Substitutions in a minibinder directed at an LprI family protein

The surface covered by the binder was largely helical, with aromatic and aliphatic side chains set among amides and charged groups. It belonged to a lysozyme inhibitor LprI family protein from Nostocales, and the sequence used may represent a single domain. The binder, an 81-residue minibinder, met it mainly through the first of two helices. All structures and binding effects described here were predicted by computation, and none was measured.

Target sequence: MNVCTQLSYQNADQKLNQVYQQLLPKLEKSRRQKLIFAQQAWIKFRDTSCEFEKSRYEQGSIVATVYLTCLEKTTKQRTQQLQEYLKPDP

Starting binder sequence: NLSPKDQAIFANPAAMQETRRAIYSTEGQISDLEQRIDEIRRDSPGSSGGDREIRRLEAAIRALERKLKALYDLLQRLSNQ

Predicted starting complex, target first:
């Protein structure tokens, strides 16, 4: 379970990075800076939110599973948000 | 408070999180320096003092780009574990 969950998070992180790297060069300099700041805030929010979720549990494989699943889910959600920015404007 | 087994499970994701945070921070530092260079070019075009400061900032950017490459290399190694 936890090895598979770890791999799922790693895959989600890799996909986020792929989309982020596609988006950055398409943005003019000022918008690129705003995206970088948004990522800084987002990753802090993700990491602290997932620490909060895992705090319900004291020990065992459930702690790792809850934490890694939270990281994967929130990372996939951010990827979807960034993918929307890649779509052409109407 | 984590068992040694649980510590091993968390070591790689924790290192990846720290590395990703450092990547975004380093990118932000580069962006700030690039903005400063643009301001000097706008406000002090062709001045010898402005040109000296631009060269100093460009050297700082190159150092940060080396750090950024090292962070991406580290992230790749962590992703292969």
């Amino acid at each position: 379970m936890n090895v598979c969950t770890q791999l799922s998070y790693q895959n989600a992180d890799q996909k986020l990075n792929q989309v982020y790297q596609q988006l950055l060069p398409k943005l003019e300099k000022s918008r690129r800076q705003k995206l970088i700041f948004a990522q800084q805030a987002w990753i802090k929010f993700r990491d602290t939110s997932c620490e909060f979720e895992k705090s319900r549990y004291e020990q065992g494989s459930i702690v790792a599973t809850v934490y890694l699943t939270c990281l994967e889910k929130t990372t996939k959600q951010r990827t979807q948000q960034l993918q929307e920015y890649l779509k052409p404007d109407p | 408070n984590l068992s040694p087994k649980d510590q091993a499970i968390f070591a790689n994701p924790a290192a990846m999180q720290e590395t990703r945070r450092a990547i975004y921070s380093t990118e932000g530092q580069i962006s700030d320096l690039e903005q400063r260079i643009d301001e000097i070019r706008r406000d002090s075009p062709g001045s010898s003092g402005g040109d000296r400061e631009i060269r100093r900032l460009e050297a700082a950017i190159r150092a940060l780009e080396r750090k950024l490459k090292a962070l991406y290399d580290l992230l790749q190694r962590l992703s292969n574990q």

Each variant was made from, and compared with, the running best, which was initially the starting design. Substituted positions always refer to the binder.

Variant 1. Changing glutamate 27 to leucine lowered computed binding. In the first helix, Glu27 had hydrogen-bonded to target Tyr20 and rested against both that ring and target Ile36. Leucine only grazed the two, and binder Phe10 also lost contact with target Val63 and Tyr67. The position probably benefited from a carboxylate able to accept a hydrogen bond from the tyrosine hydroxyl. The starting design remained the running best.

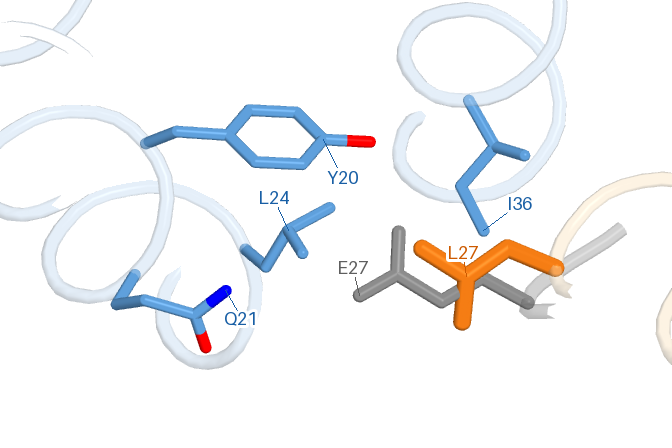
Glutamate 27 to leucine near target Tyr20, Gln21, Leu24 and Ile36, with the old side chain in gray, the new one in orange and target residues in blue. Each close-up shows one of several predicted models, with close polar atoms joined by dashes; the text counts only contacts that most of the models share.

Variant 2. With serine 25 changed to asparagine, computed binding was essentially unchanged. This first-helix serine had only brushed target Gln40, whereas the longer amide formed a hydrogen bond to it. Such a bond may gain little when it replaces bonds to water. The substitution was not retained.

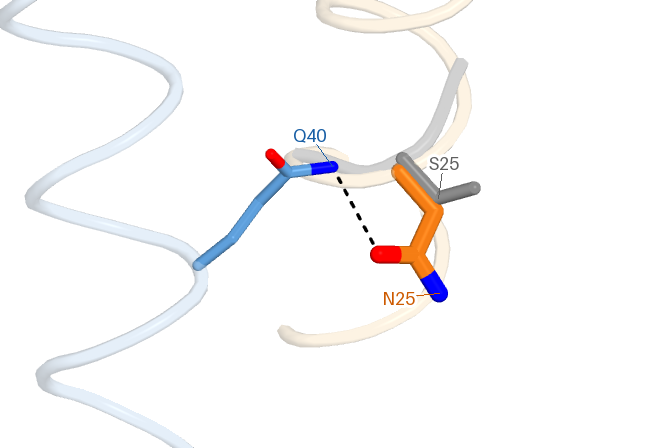
Serine 25 to asparagine, shown with target Gln40.

Variant 3. Isoleucine 9 to valine, together with aspartate 38 to arginine, sent computed binding sharply down. Near opposite ends of the first helix, Ile9 had lain against target Asn2 and Asp38 had formed a salt bridge with target Lys29. The variant could not be placed reliably on the target. Arginine might have repelled the lysine, and valine has less reach than isoleucine, but their effects could not be separated. Both were discarded.

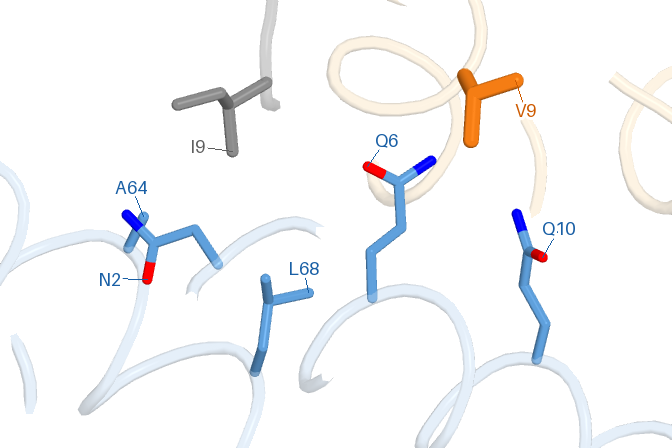
Isoleucine 9 to valine, with the variant laid onto the earlier design's pose, near target Asn2, Gln6, Gln10, Ala64 and Leu68.

Variant 4. Replacing tyrosine 24 with leucine caused a large fall in computed binding. From the middle of the first helix, Tyr24 had nestled against target Tyr20, Gln39 and Ile43, with a hydrogen bond to Gln39 and a backbone hydrogen bond involving target Gln40. No dependable binding geometry emerged for the leucine variant, which was set aside. Hydrophobicity alone apparently could not stand in for a broad ring with a polar tip.

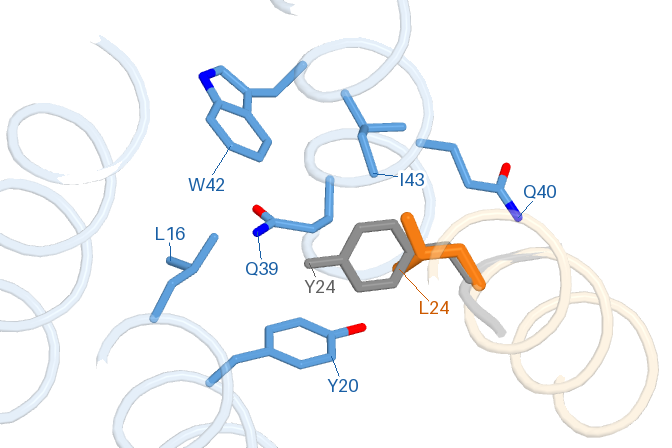
Tyrosine 24 to leucine among target Leu16, Tyr20, Gln39, Gln40, Trp42 and Ile43.

Variant 5. On changing tyrosine 72 to tryptophan, computed binding rose greatly. Tyr72, in the second helix, had offered a hydrogen bond to target Gln21, while the indole spread across target Asn17, Tyr20 and Gln21. Elsewhere, binder Asn12 gained a hydrogen bond to target Gln6, and binder Gln17 lost packing against target Tyr67 and Leu71. The larger ring probably covered enough surface to outweigh the loss of the tyrosine's hydrogen bond. This variant became the running best.

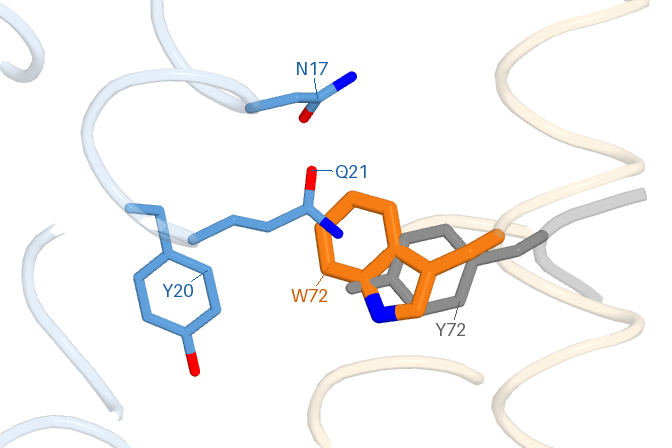
Tyrosine 72 to tryptophan beside target Asn17, Tyr20 and Gln21.

Variant 6. When arginine 20 was changed to isoleucine, computed binding dropped steeply. Arg20, in the first helix, had formed a salt bridge with target Asp13 and a hydrogen bond to target Asn17, while lying against target Leu16 and Ile43. It had also sat near the positive charge of target Arg46. Isoleucine removed that charge but left no trustworthy model of the complex, suggesting that arginine's reach and polar bonds mattered more than any repulsion. Arg20 was kept.

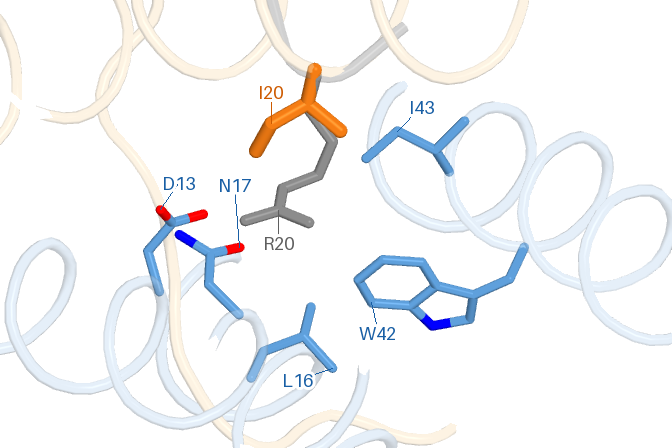
Arginine 20 to isoleucine, with the variant laid onto the earlier design's pose, near target Asp13, Leu16, Asn17, Trp42 and Ile43.

Variant 7. Lysine 5 to glutamine left computed binding about level. Neither side chain made a persistent contact with the target from this site at the start of the first helix, which was consistent with the charge being dispensable. The running best stayed as it was.

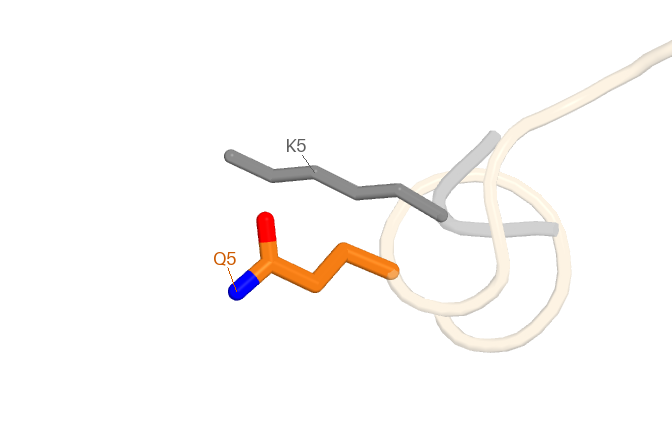
Lysine 5 to glutamine, with no target residue near enough to be drawn.

Variant 8. Computed binding went down when isoleucine 9 to arginine was combined with glutamine 81 to aspartate. Arg9 gave up the isoleucine's contact with target Asn2, and at the chain's end Asp81 lost a faint contact with target Gln10. Binder Phe10 also came away from target Val63, Ala64 and Tyr67. A long, charged neighbour may have unsettled that hydrophobic patch, although the pairing left the cause uncertain. Neither substitution was carried forward.

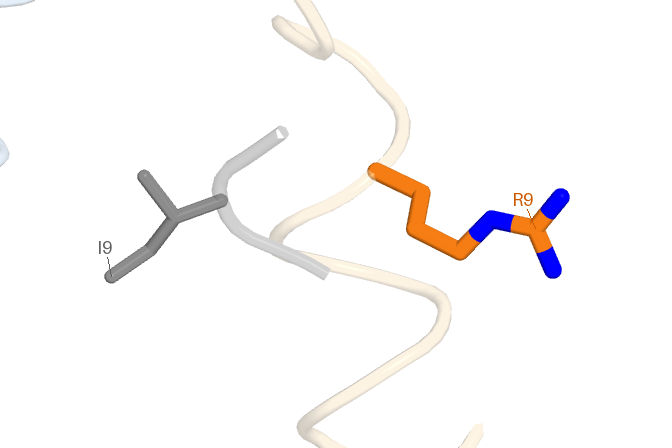
Isoleucine 9 to arginine, with the old binder laid onto the new pose and no target residue close enough to be drawn.

Variant 9. Exchanging glutamine 35 for glutamate made no appreciable difference to computed binding. The hydrogen bond from this first-helix position to target Gln33 faded to a marginal contact. That bond seemed to contribute little, perhaps because binder Asp32 had also been bonding to Gln33. The substitution was not adopted.

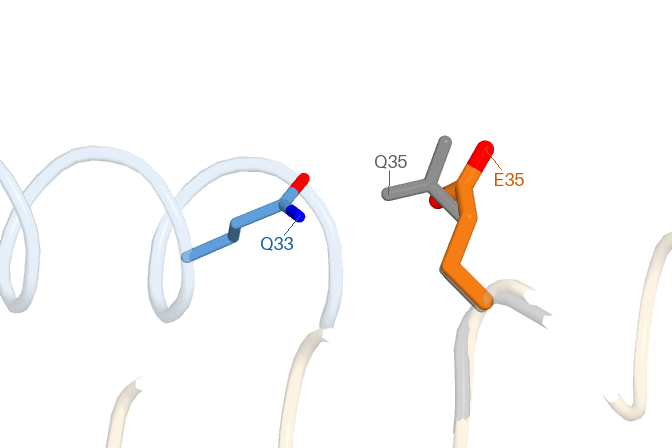
Glutamine 35 to glutamate, shown with target Gln33.

Variant 10. Glycine 28 to alanine raised computed binding. Gly28 had been in light contact with target Ile36 and Gln40, and alanine extended this, just as lightly, to target Phe37. The backbone hydrogen bond between binder Tyr24 and target Gln40 disappeared. These contacts did not clearly explain the gain, but alanine favors helix formation more than glycine and may have steadied the first helix. The variant became the running best, carrying Trp72 and Ala28.

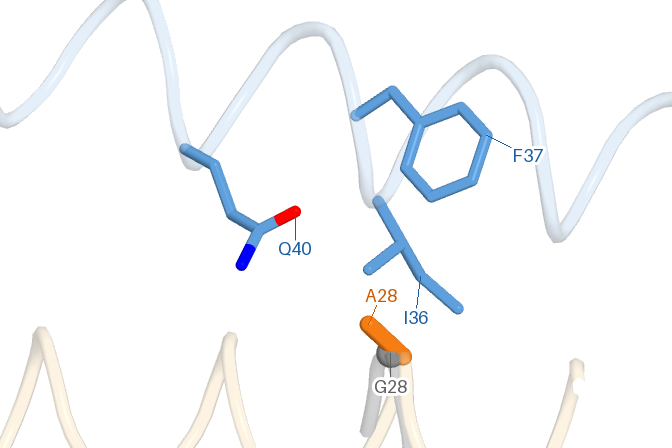
Glycine 28 to alanine facing target Ile36, Phe37 and Gln40.

Variant 11. After methionine 16 was changed to tyrosine and asparagine 80 to glutamine, computed binding held about steady. Tyr16 kept the methionine's packing against target Tyr9, Gln10 and Asp13 and added a hydrogen bond to Asp13. In the second helix, Gln80 lost the asparagine's hydrogen bond to target Gln14. The binder also moved on the surface: its Gln17 gained contacts with target Gln6, Tyr9 and Leu71, while its Phe10 left target Lys54, Val63 and Ala64. Gains and losses may have cancelled, and the pair was not retained.

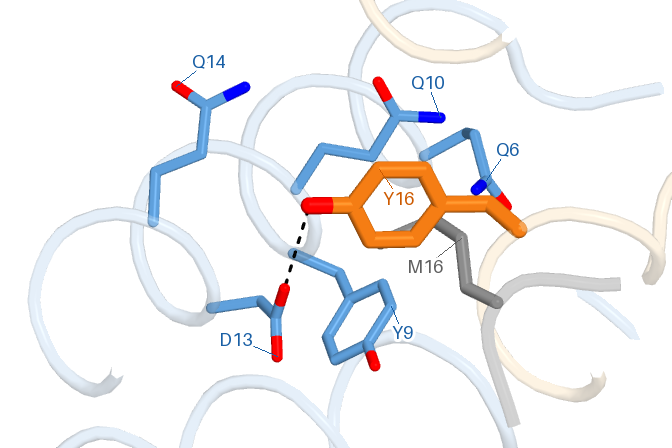
Methionine 16 to tyrosine near target Gln6, Tyr9, Gln10, Asp13 and Gln14.

Variant 12. Substituting tyrosine 24 with serine drove computed binding far down. Serine still touched target Gln40, but lost the packing against target Tyr20, Gln39 and Ile43 and the hydrogen bond to Gln39. Binder Arg21 also parted from Ile43. Taken with the leucine variant, this suggested that the site needed tyrosine's size and shape, since neither an aliphatic group nor a short hydroxyl side chain sufficed. Tyr24 was kept.

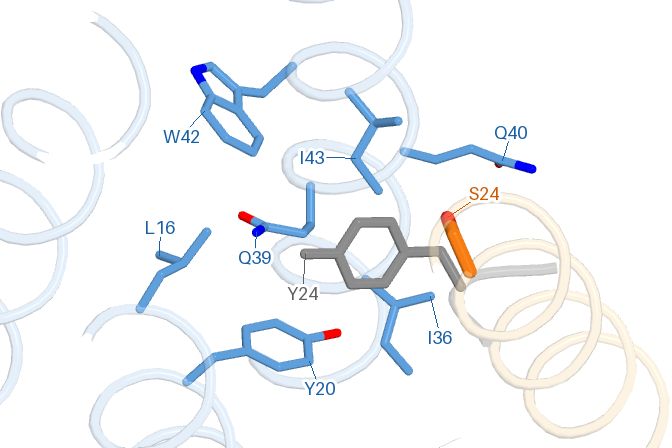
Tyrosine 24 to serine among target Tyr20, Ile36, Gln39, Gln40, Trp42 and Ile43.

Variant 13. The pairing of tryptophan 72 to serine with serine 79 to leucine reduced computed binding. In the second helix, Ser72 kept none of the indole's contacts with target Asn17, Tyr20 and Gln21. Leu79 lay against target Gln10 and Gln14, but forfeited the serine's hydrogen bond to target Asp13 and its backbone hydrogen bond with Gln14. Binder Glu27 also lost its packing against target Tyr20. Removal of the ring was a plausible cause given variant 5, though Leu79 was never tested alone. Both substitutions were dropped.

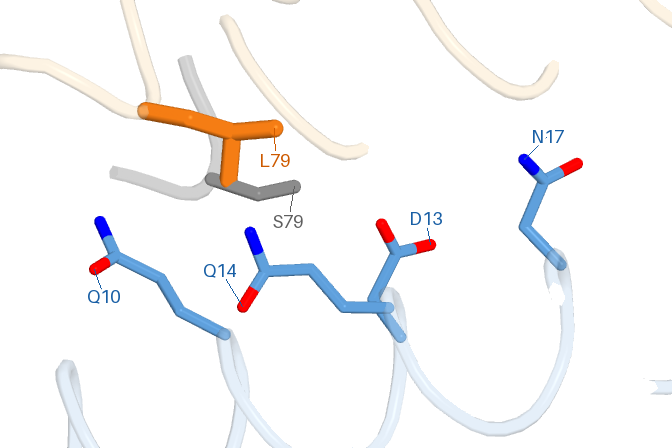
Serine 79 to leucine near target Gln10, Asp13, Gln14 and Asn17.

Variant 14. With proline 13 changed to valine and glutamine 35 to asparagine, computed binding went up. Pro13 had touched target Leu68, whereas Val13 leaned on target Tyr9, and Asn35 preserved the hydrogen bond to target Gln33. The start of the first helix engaged more fully, with binder Lys5 meeting target Val3 and binder Asp6 and Ile9 meeting target Asn2, although binder Ser79 lost its bond to target Asp13. Replacing proline restores a backbone NH and might have let the helix settle differently, but neither substitution was tested alone. Both entered the new running best.

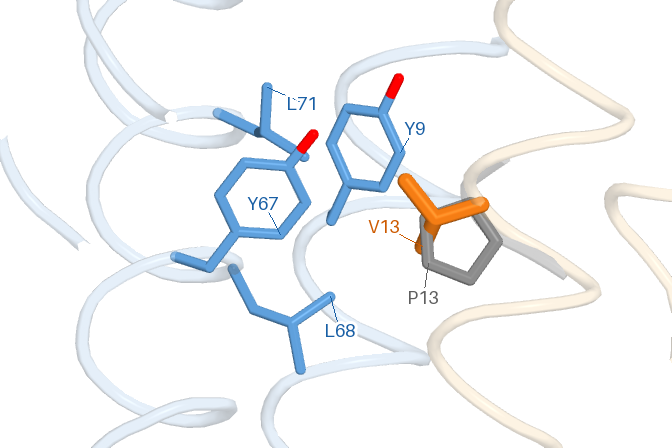
Proline 13 to valine near target Tyr9, Tyr67, Leu68 and Leu71.

Variant 15. Computed binding hardly moved when asparagine 12 was changed to aspartate. This first-helix asparagine had hydrogen-bonded to target Gln6 and Gln10, and aspartate kept only the bond to Gln6. Binder Ser79 regained bonds with target Asp13 and Gln14, possibly offsetting the loss, while binder Lys5 left target Val3. The running best was unchanged.

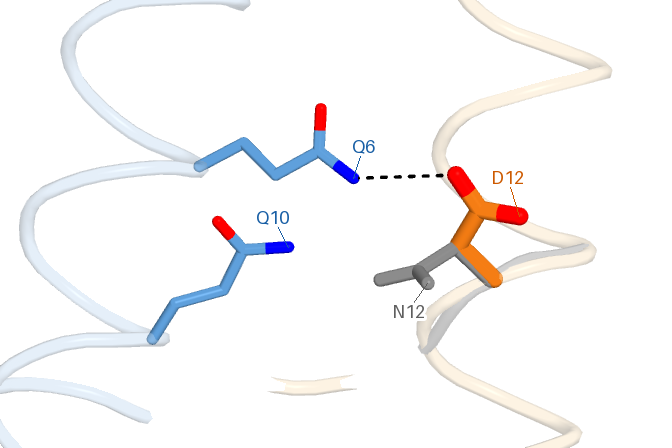
Asparagine 12 to aspartate beside target Gln6 and Gln10.

Variant 16. Lysine 5 to histidine had little effect on computed binding. Histidine rested against target Val3, as lysine did in the running best. As with glutamine earlier, the position appeared tolerant, and the substitution was not taken up.

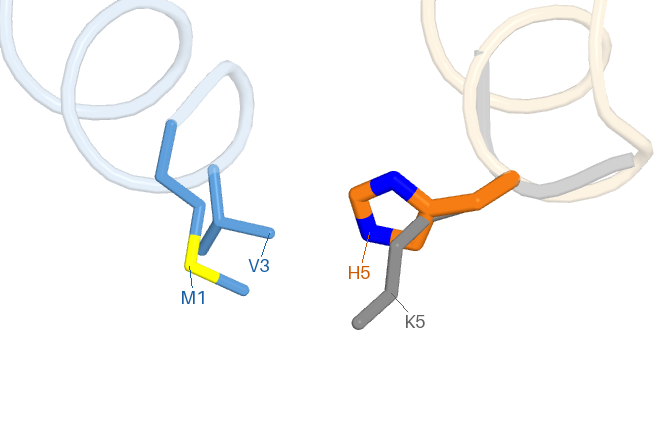
Lysine 5 to histidine, shown with target Met1 and Val3.

The best design overall was variant 14, which combined tyrosine 72 to tryptophan, glycine 28 to alanine, proline 13 to valine and glutamine 35 to asparagine. Its computed binding was far above that of the starting design, and its interface was predicted with confidence.

Final binder sequence: NLSPKDQAIFANVAAMQETRRAIYSTEAQISDLENRIDEIRRDSPGSSGGDREIRRLEAAIRALERKLKALWDLLQRLSNQ

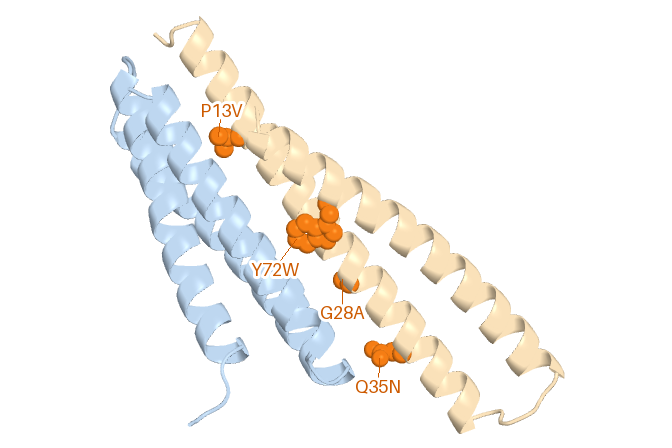
The whole final complex, with the target in pale blue, the binder in pale orange and the side chains that differ from the start as orange spheres.

The predictions favored a binder anchored by two aromatic rings and an arginine. Binder position 24 called for tyrosine against target Tyr20, Gln39 and Ile43, and position 72 for a broad tryptophan ring across target Asn17, Tyr20 and Gln21. Position 20 favored arginine, reaching target Asp13 and Asn17. In support, the predictions preferred glutamate at binder position 27, bonded to target Tyr20, and alanine over glycine at 28, while Val13 and Asn35 were favored as a pair. Binder Phe10 on target Val63, Ala64 and Tyr67, and the salt bridge from binder Arg21 to target Asp47, featured in both the starting and final interfaces but were never tested by substitution. Binder positions 5, 12, 25 and 35 tolerated the polar alternatives tried, and an added hydrogen bond did not by itself raise computed binding. The predictions argued against shrinking Tyr24 or putting aliphatic residues in place of Arg20 and Glu27 and, less certainly because the changes came in pairs, against removing Trp72, replacing Ile9 or reversing the binder's charge opposite target Lys29.